The target is a winged helix-turn-helix domain-containing protein from Helicobacter pylori.

Target sequence: MTKVDAIKKVMEDNKGIVSWTILYNQIEKYYPSIRAPKEWEAGLRGVLYREIRNHKNFKKVGLSLYALLDYQKKS

Starting antibody Fv, with the heavy and light chains each numbered sequentially: VH: QVQLKESGPGLVAPSQSLSITCTVSGFSLTDYDVNWVRQPPGKGLEWLGMIDVFGETDYNSALKSRLSISKDNSKSQVFLKMNSLHTDDTARYYCARSDGTGMDYWGQGTTLTVSS VL: DIQMTQSPASLSASVGETVTITCRASGNINGDLAWYQQKQGKSPQLLVYYTNRLQDGVPSRFSGSGSGTQYSLKINSLQPEDFGSYYCQHNFGSPYTFGGGTKLEIK

This is the structural model for those sequences.
């Protein structure tokens, strides 16, 4: 499972939207070795930010709020 | 070494505008958000606003009409502007970086006094 | 906007005592809460993030707990360097807000 896939799974568990705090706390469920690198949090931010800048997989929906591309703010 | 340093005018007259610059080092503004927080003398912390890694901003709802935050990533600088100053704006003003979980590094703050 | 209600506003305690400071959020913040310490004349310092995770270099006598709208910071066996002001802050989407603060004074 890639880091991108794990982020998707965490977003799916949280109605398609996450904060960084939610991601840092829940991603180990889908990526058990995520904390092995010393600067793992910065690495995870880099993955998410790169996807968003390239308009892939994720989008920004607010300050420090990130979502699946198909996330819709309704109902 | 991560550092933030605020630089501002110190003393400003009422109705004028404030401009404070936060100069950062040891990290990139494309990797961390920056928050602005103030503290009136003898009082608590008040969040003013932030600018994220993508350059988008949000503000304290009570102050939003008077605040503007911008940045220059290449100069490692973040800017706070506040219009229509009044004496209640007298405070120490901080910038602080965040990765979305909390403000882990703070500047020393700069004091603004609003007085005629 | 979510408001943070922090109590007590001030607290006197002796070295070696255990104290607890509480914060209540006006809505569910899903554990997304940080605690800051501010010593007199200094900038605030992050102690705890995401309810119970200690920032690097923070002594283990500090601990955070809570869920939903109710959160606490506990300081076991107070040391002289622990006296100062403490603030909670939610990180559950902007706008962010701080609690009103707790001044911890030596008895």
């Amino acid at each position: 499972m890639t880091k991108v896939d794990a982020i998707k799974k965490v977003m799916e568990d949280n109605k398609g939207i996450v904060s960084w705090t939610i991601l840092y706390n829940q991603i180990e469920k889908y990526y058990p070795s995520i904390r092995a690198p010393k600067e793992w949090e910065a690495g995870l931010r880099g993955v998410l930010y790169r996807e968003i800048r390239n308009h892939k997989n994720f989008k920004k929906v607010g300050l420090s709020l990130y979502a699946l591309l198909d996330y819709q703010k309704k109902s | 070494q991560v550092q933030l340093k605020e630089s501002g005018p110190g003393l400003v007259a009422p109705s004028q505008s404030l401009s404070i610059t936060c100069t950062v080092s040891g990290f990139s503004l494309t990797d961390y958000d920056v928050n602005w927080v103030r503290q009136p003398p003898g009082k608590g912390l008040e969040w003013l606003g932030m600018i994220d890694v993508f350059g988008e901003t949000d503000y304290n709802s009570a102050l939003k009409s008077r605040l503007s935050i911008s940045k220059d990533n290449s100069k490692s600088q973040v800017f706070l502007k506040m219009n229509s100053l009044h004496t209640d704006d007298t405070a120490r003003y901080y910038c602080a970086r965040s990765d979305g979980t909390g403000m882990d590094y703070w500047g020393q703050g700069t004091t603004l006094t609003v007085s005629s | 906007d979510i408001q943070m209600t922090q109590s007590p506003a001030s607290l006197s305690a002796s070295v070696g005592e255990t104290v607890t400071i509480t914060c209540r959020a006006s809505g569910n913040i899903n554990g997304d809460l940080a605690w800051y310490q501010q010593k007199q004349g200094k900038s605030p310092q992050l102690l705890v993030y995401y309810t119970n995770r200690l920032q690097d270099g923070v002594p283990s006598r500090f601990s955070g707990s809570g869920s939903g709208t109710q959160y606490s910071l506990k300081i076991n066996s107070l040391q002289p360097e622990d006296f100062g002001s403490y603030y909670c802050q939610h990180n559950f989407g902007s706008p962010y807000t701080f609690g009103g603060g707790t001044k911890l004074e030596i008895k």

All structures and changes in binding described here come from computation rather than measurement.

The first mutant changes light tyrosine 49 to lysine. This framework residue lies just before CDR-L2 and only grazes the target's Glu41. The binder bearing the lysine is predicted to engage the target far more tightly than the starting design does. Lys49 forms a salt bridge with Glu41, and neighbouring light Tyr50 gains a hydrogen bond to the same glutamate. Heavy Thr101 and light Tyr96 pick up packing on the target's Trp20 and Leu63, respectively, while heavy Asp52 and Glu56 lose some of theirs. The likely reason for the gain is that a nearby negative charge on the target now has a positive partner. This mutant becomes the parent, the design on which further mutations are made.

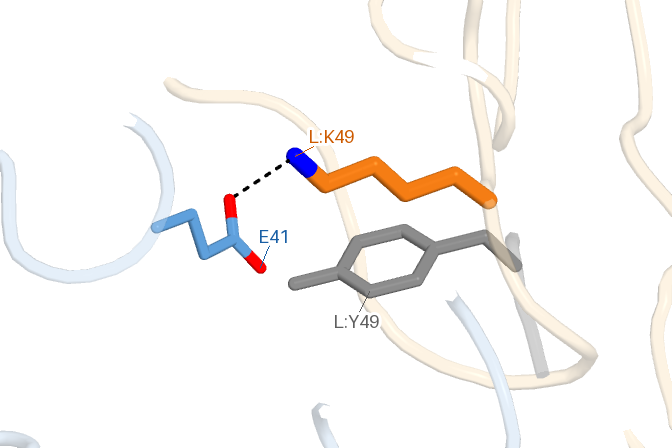
Light tyrosine 49 to lysine beside the target's Glu41, with the old side chain in gray, the new one in orange and target residues in blue. Dashes in these pictures mark polar contacts in a single prediction; the text goes by what most predictions agree on, which may be fewer bonds.

Next comes heavy aspartate 99 to phenylalanine, in CDR-H3. The aspartate packs against the target's Arg45 and forms a salt bridge with it, but also sits near the like charge of Glu41. Under this mutation, the interface is expected to become weaker. The ring lies against the target's Ala42 and Arg45, but the salt bridge is gone, along with heavy Tyr32's hydrogen bond to Arg45 and heavy Thr101's packing on Trp20. The added bulk may unsettle its neighbours by more than new contacts, including some from the light chain, can repay. The parent stays.

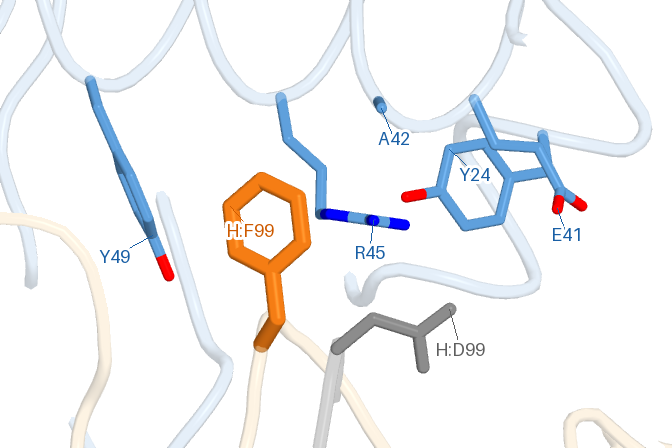
Heavy aspartate 99 to phenylalanine, with the target's Glu41, Ala42 and Arg45.

Another mutant combines heavy aspartate 99 to methionine, light lysine 49 to tyrosine and light tyrosine 96 to arginine. In the parent, Asp99 pairs with the target's Arg45 and Lys49 with Glu41, while Tyr96, in CDR-L3, rests on Leu63 and hydrogen bonds to Ser64. Here the mutations lower predicted binding sharply. Met99 only packs on Arg45, Arg96 hardly reaches Ser64, and the light chain's salt bridge and hydrogen bond to Glu41 disappear. Giving up the lysine probably accounts for part of the loss, though the other mutations may add to it. None is kept.

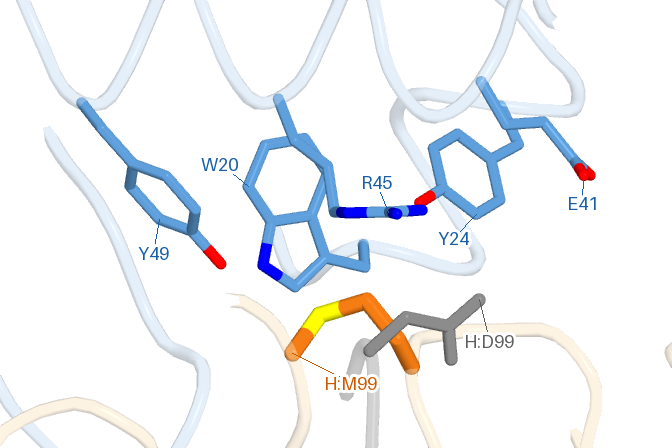
Heavy aspartate 99 to methionine, with the target's Tyr24, Glu41 and Arg45.

Light tyrosine 96 to valine alters that contact with the target's Leu63 and Ser64 on its own. The binder bearing valine is predicted to engage the target about as tightly as the parent does. The shorter side chain has no hydroxyl for Ser64 and only brushes Leu63, which suggests that the tyrosine's contacts with this loop contribute little. Tyr96 remains in the parent.

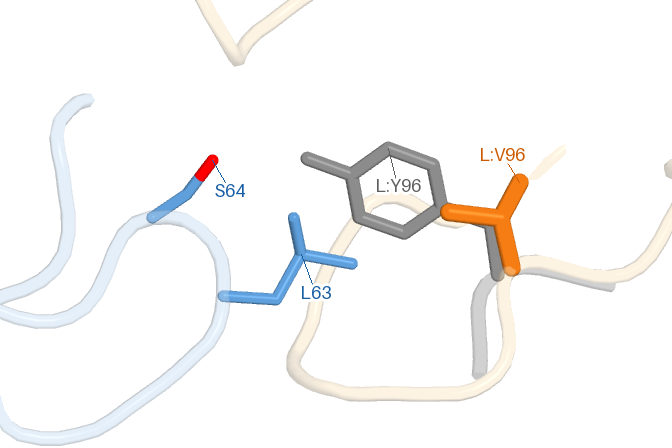
Light tyrosine 96 to valine, with the target's Leu63 and Ser64.

In CDR-H2, the next mutation is heavy aspartate 52 to asparagine. The aspartate forms a salt bridge with Lys60, on a strand of the target. With asparagine, the modelled interface becomes much weaker. No reliable binding pose emerges, so the new contacts are unknown. Since asparagine is nearly the same size and shape but neutral, the negative charge is probably what matters here. Asp52 stays.

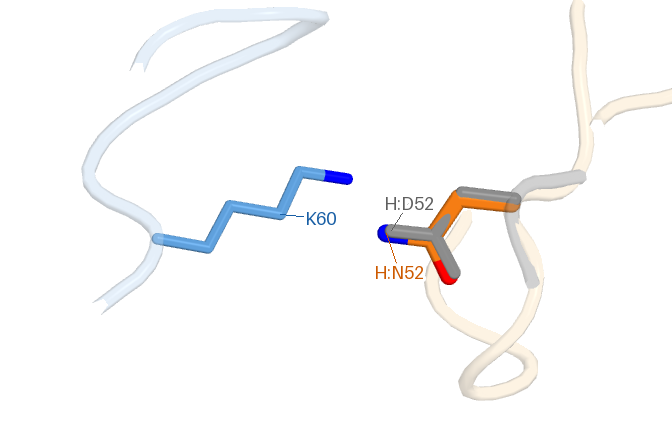
Heavy aspartate 52 to asparagine, overlaid on the parent's pose, with the target's Lys60.

One position along is heavy valine 53 to tyrosine. The valine sits against Tyr49 on a target helix. Here the mutation greatly lowers computed binding, and again the complex cannot be modelled with confidence. A plausible explanation is that a compact side chain fits against the helix where a long aromatic one has no room. The parent keeps its valine.

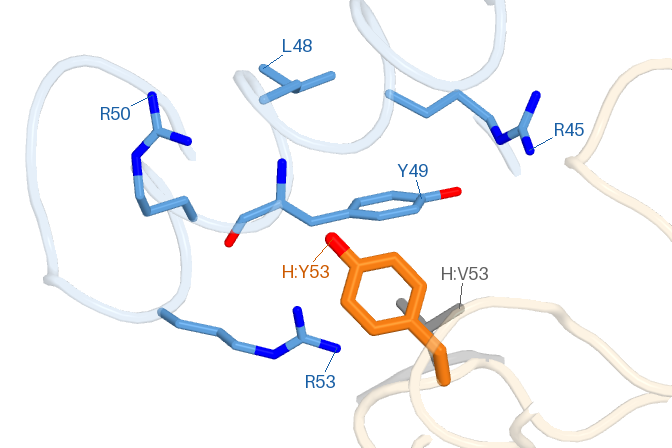
Heavy valine 53 to tyrosine, overlaid on the parent's pose, with the target's Arg45, Tyr49 and Arg53.

Light arginine 53 to lysine changes a CDR-L2 residue that lies close to another positive charge, the target's Arg35. This mutant is expected to hold the target about as tightly as the parent does. The lysine makes no lasting contact with the target. It retains the positive charge and adds no attraction, which may be why so little changes. It is not carried forward.

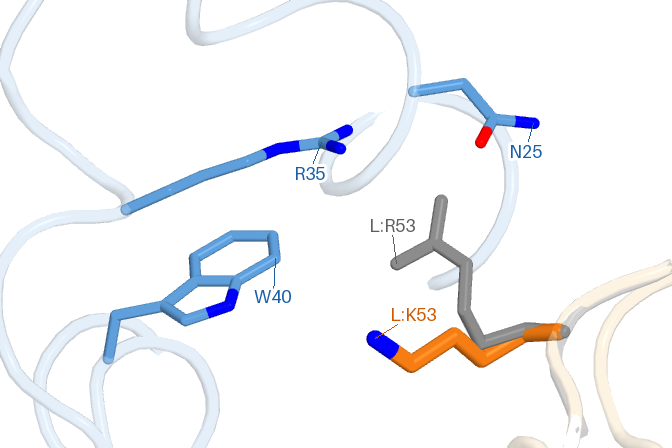
Light arginine 53 to lysine, with the target's Asn25, Arg35 and Trp40.

Heavy aspartate 99 to glycine removes the side chain that pairs with the target's Arg45 and lies near Glu41. Under this mutation, the interface is predicted to become stronger. The backbone of Gly99 hydrogen bonds to the target's Tyr24, while the salt bridge is lost, as is a hydrogen bond from light Asp32 to the target's Ser19. Glycine may relieve both repulsion from Glu41 and crowding. Phenylalanine also removed the charge and fared worse, so small size or backbone freedom seems to count. This mutant is the new parent.

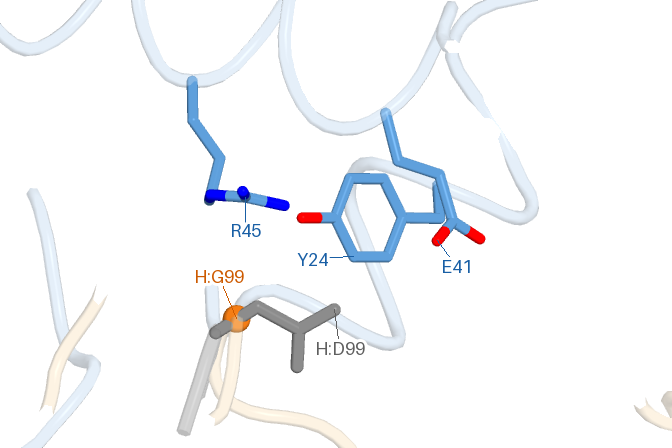
Heavy aspartate 99 to glycine, with the target's Tyr24, Glu41 and Arg45.

The following mutant takes heavy glycine 99 to tryptophan, at the point where the backbone bonds to the target's Tyr24. Here the mutation cuts predicted binding steeply. The model settles on no dependable pose. As with phenylalanine, the likely trouble is a large ring where CDR-H3 comes very close to the target's helices. Gly99 is retained.

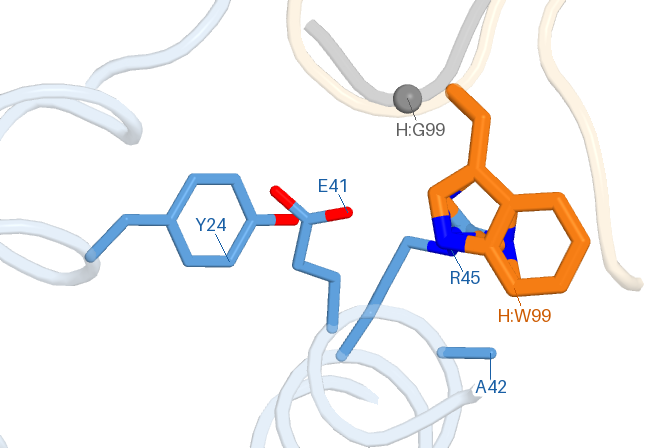
Heavy glycine 99 to tryptophan, with the target's Tyr24, Glu41, Ala42 and Arg45.

Heavy aspartate 31 to proline, heavy methionine 50 to tyrosine and heavy threonine 101 to phenylalanine together touch every heavy CDR. Asp31 skims the target's Arg45 and Tyr49, Met50 packs on Leu63, and Thr101 lies against Trp20 and Tyr24. The binder bearing these mutations is computed to engage the target far less tightly than the parent does. It has no trustworthy pose. Proline could distort CDR-H1, and either new ring could crowd the interface, but their effects cannot be separated. The parent is unchanged.

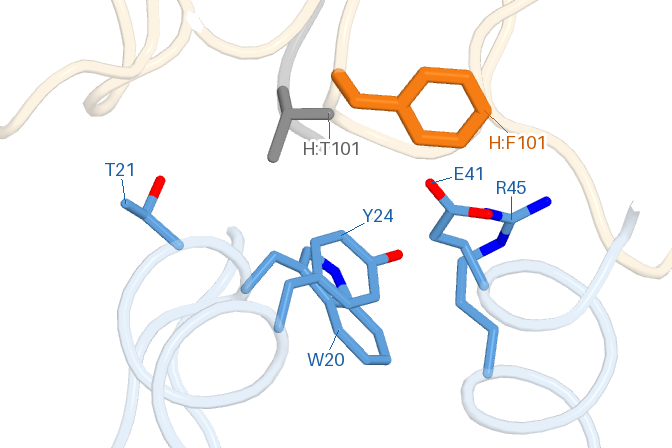
Heavy threonine 101 to phenylalanine, with the target's Trp20, Thr21 and Tyr24.

Light arginine 53 to lysine now returns in the Gly99 parent, where the arginine still lies near the target's Arg35. The modelled interface becomes neither appreciably stronger nor weaker. Once more the lysine finds no stable partner, suggesting that either basic residue will do. The arginine stays.

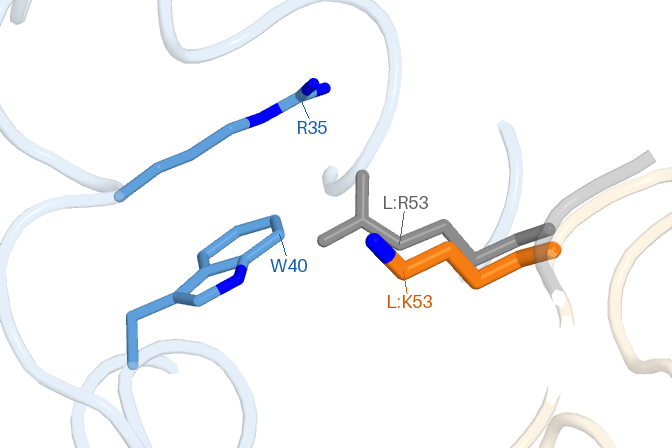
Light arginine 53 to lysine, with the target's Arg35 and Trp40.

In CDR-L1, light aspartate 32 to serine replaces a residue that both packs on and hydrogen bonds to the target's Thr21. Here the mutation raises predicted binding. Serine preserves the hydrogen bond, although the packing goes. The contacts alone do not explain the gain, but a neutral hydroxyl may be cheaper to strip of water than a carboxylate facing an uncharged partner. Ser32 joins the parent.

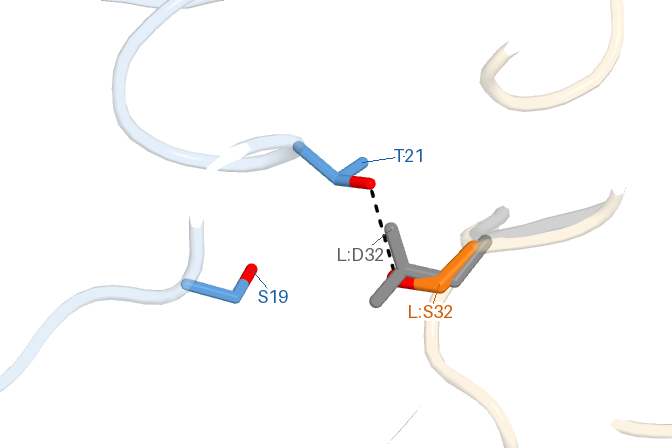
Light aspartate 32 to serine, with the target's Ser19 and Thr21.

A further mutant carries heavy glycine 99 to glutamine, light serine 32 to aspartate and light lysine 49 to tyrosine. The parent's residues bond to the target's Tyr24, Thr21 and Glu41, respectively. This binder is expected to grip the target much less tightly than the parent does. Gln99 packs on Arg45 in place of the backbone bond to Tyr24, and Asp32 still bonds to Thr21. The light chain's bonds to Glu41 vanish, and heavy Tyr32 and Thr101 lose packing on Arg45 and Trp20. Each mutation removes a residue that earlier improved the prediction, so all may share in the decline. None is adopted.

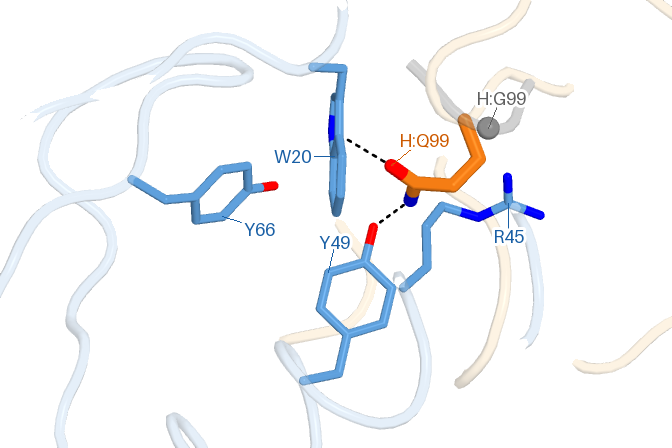
Heavy glycine 99 to glutamine, with the target's Trp20, Arg45 and Tyr49.

Light tyrosine 96 to arginine is next made alone, replacing the ring that touches the target's Leu63 and bonds to Ser64. Under this mutation, the predicted interface stays about as strong as before. Arginine keeps a hydrogen bond to Ser64 but gives up the packing on Leu63. Together with the valine result, this points to a tolerant position, and hints that Arg96 was not the main problem in the earlier combination. The parent keeps Tyr96.

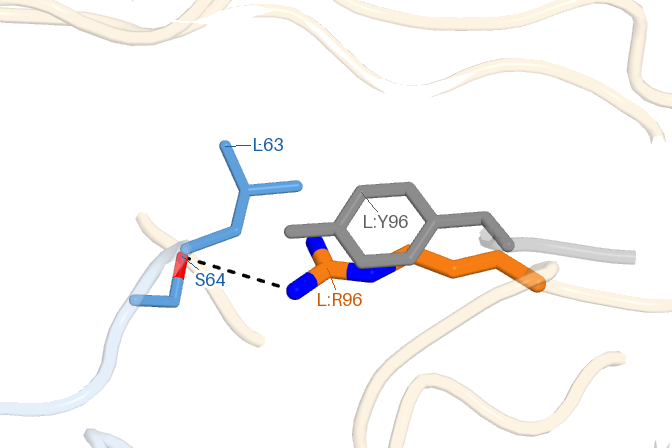
Light tyrosine 96 to arginine, with the target's Leu63 and Ser64.

Within CDR-H2, one mutant joins heavy methionine 50 to isoleucine, heavy glutamate 56 to aspartate and heavy aspartate 58 to glycine. Met50 and Asp58 pack on the target's Leu63, and Glu56 forms a salt bridge with Lys60. Here the mutations raise computed binding. Asp56 maintains the salt bridge, while Ile50 and Gly58 make only glancing contact with Leu63. No new contact accounts for the improvement. Shorter side chains may let the loop sit more comfortably, but no single mutation can be credited. All three pass into the parent.

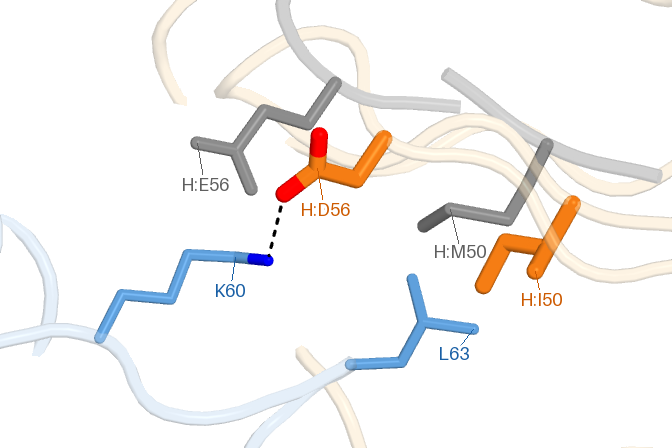
Heavy glutamate 56 to aspartate and heavy methionine 50 to isoleucine, with the target's Lys60 and Leu63.

Heavy aspartate 33 to leucine is then combined with heavy glycine 99 to isoleucine and light serine 32 to glutamate. Asp33, in CDR-H1, lightly touches the target's Ser64, while Gly99 and Ser32 hydrogen bond to Tyr24 and Thr21. The binder bearing these mutations is predicted to engage the target far less tightly than the parent does. Leu33 makes little contact, Ile99 packs on Tyr24 and Arg45, and Glu32 bonds to Ser19 and Thr21. Yet light Lys49 and Tyr50 lose their bonds to Glu41, and heavy Thr101 comes off Tyr24. The larger side chains may together push the binder away from that patch. The parent stands.

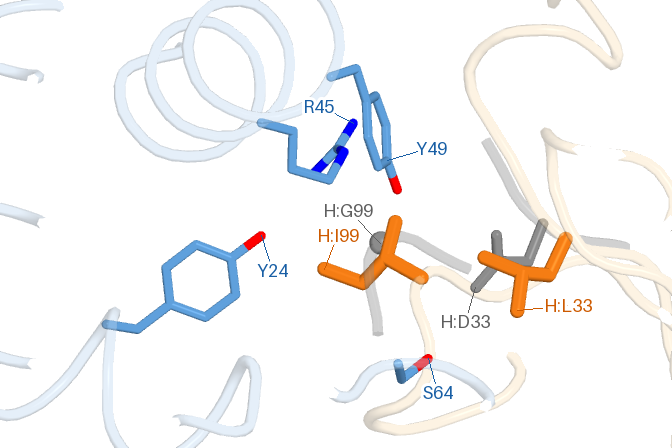
Heavy glycine 99 to isoleucine and heavy aspartate 33 to leucine, with the target's Tyr24, Arg45, Tyr49 and Ser64.

The best design overall therefore carries light Ser32 and Lys49 with heavy Ile50, Asp56, Gly58 and Gly99. It is predicted to bind far better than the starting design, and its interface is modelled with confidence.

Final sequence: VH: QVQLKESGPGLVAPSQSLSITCTVSGFSLTDYDVNWVRQPPGKGLEWLGIIDVFGDTGYNSALKSRLSISKDNSKSQVFLKMNSLHTDDTARYYCARSGGTGMDYWGQGTTLTVSS VL: DIQMTQSPASLSASVGETVTITCRASGNINGSLAWYQQKQGKSPQLLVKYTNRLQDGVPSRFSGSGSGTQYSLKINSLQPEDFGSYYCQHNFGSPYTFGGGTKLEIK

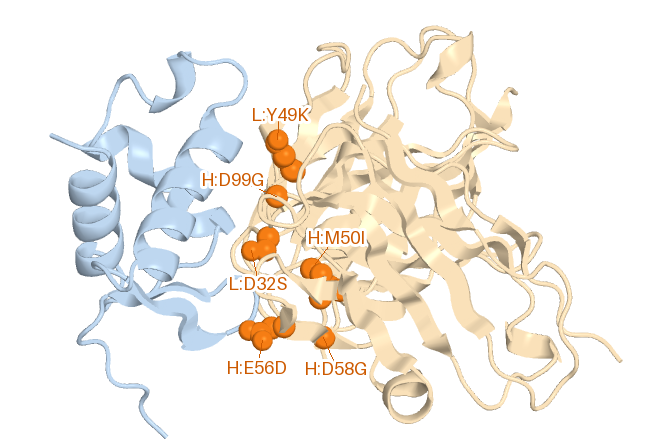
The final complex, with the target in pale blue, the binder in pale orange and side chains that differ from the start as orange spheres.

Against this target, the predictions favor matching charges at Glu41 and Lys60. The target's Glu41 is best met by lysine at light 49, supported by a hydrogen bond from light Tyr50. Its Lys60 calls for a negative charge at heavy 52, with another acidic residue at heavy 56. In the final model, heavy Val53 and Phe54 cover the target's Tyr49, with the phenylalanine also reaching Ile52 and Lys60. Heavy Tyr32 holds the target's Arg45, and heavy Thr101 nestles against Trp20, Thr21 and Tyr24.

The predictions also favor small residues where the binder comes close: glycine at heavy 99, bonding to the target's Tyr24 through its backbone, and a neutral serine at light 32 for the target's Thr21. Light 96 tolerates quite different side chains, light 53 accepts either arginine or lysine, and extensive packing on the target's Leu63 appears dispensable. The changes to avoid are large rings at heavy 53 or 99, neutralizing heavy Asp52, and anything that costs the salt bridge to the target's Glu41.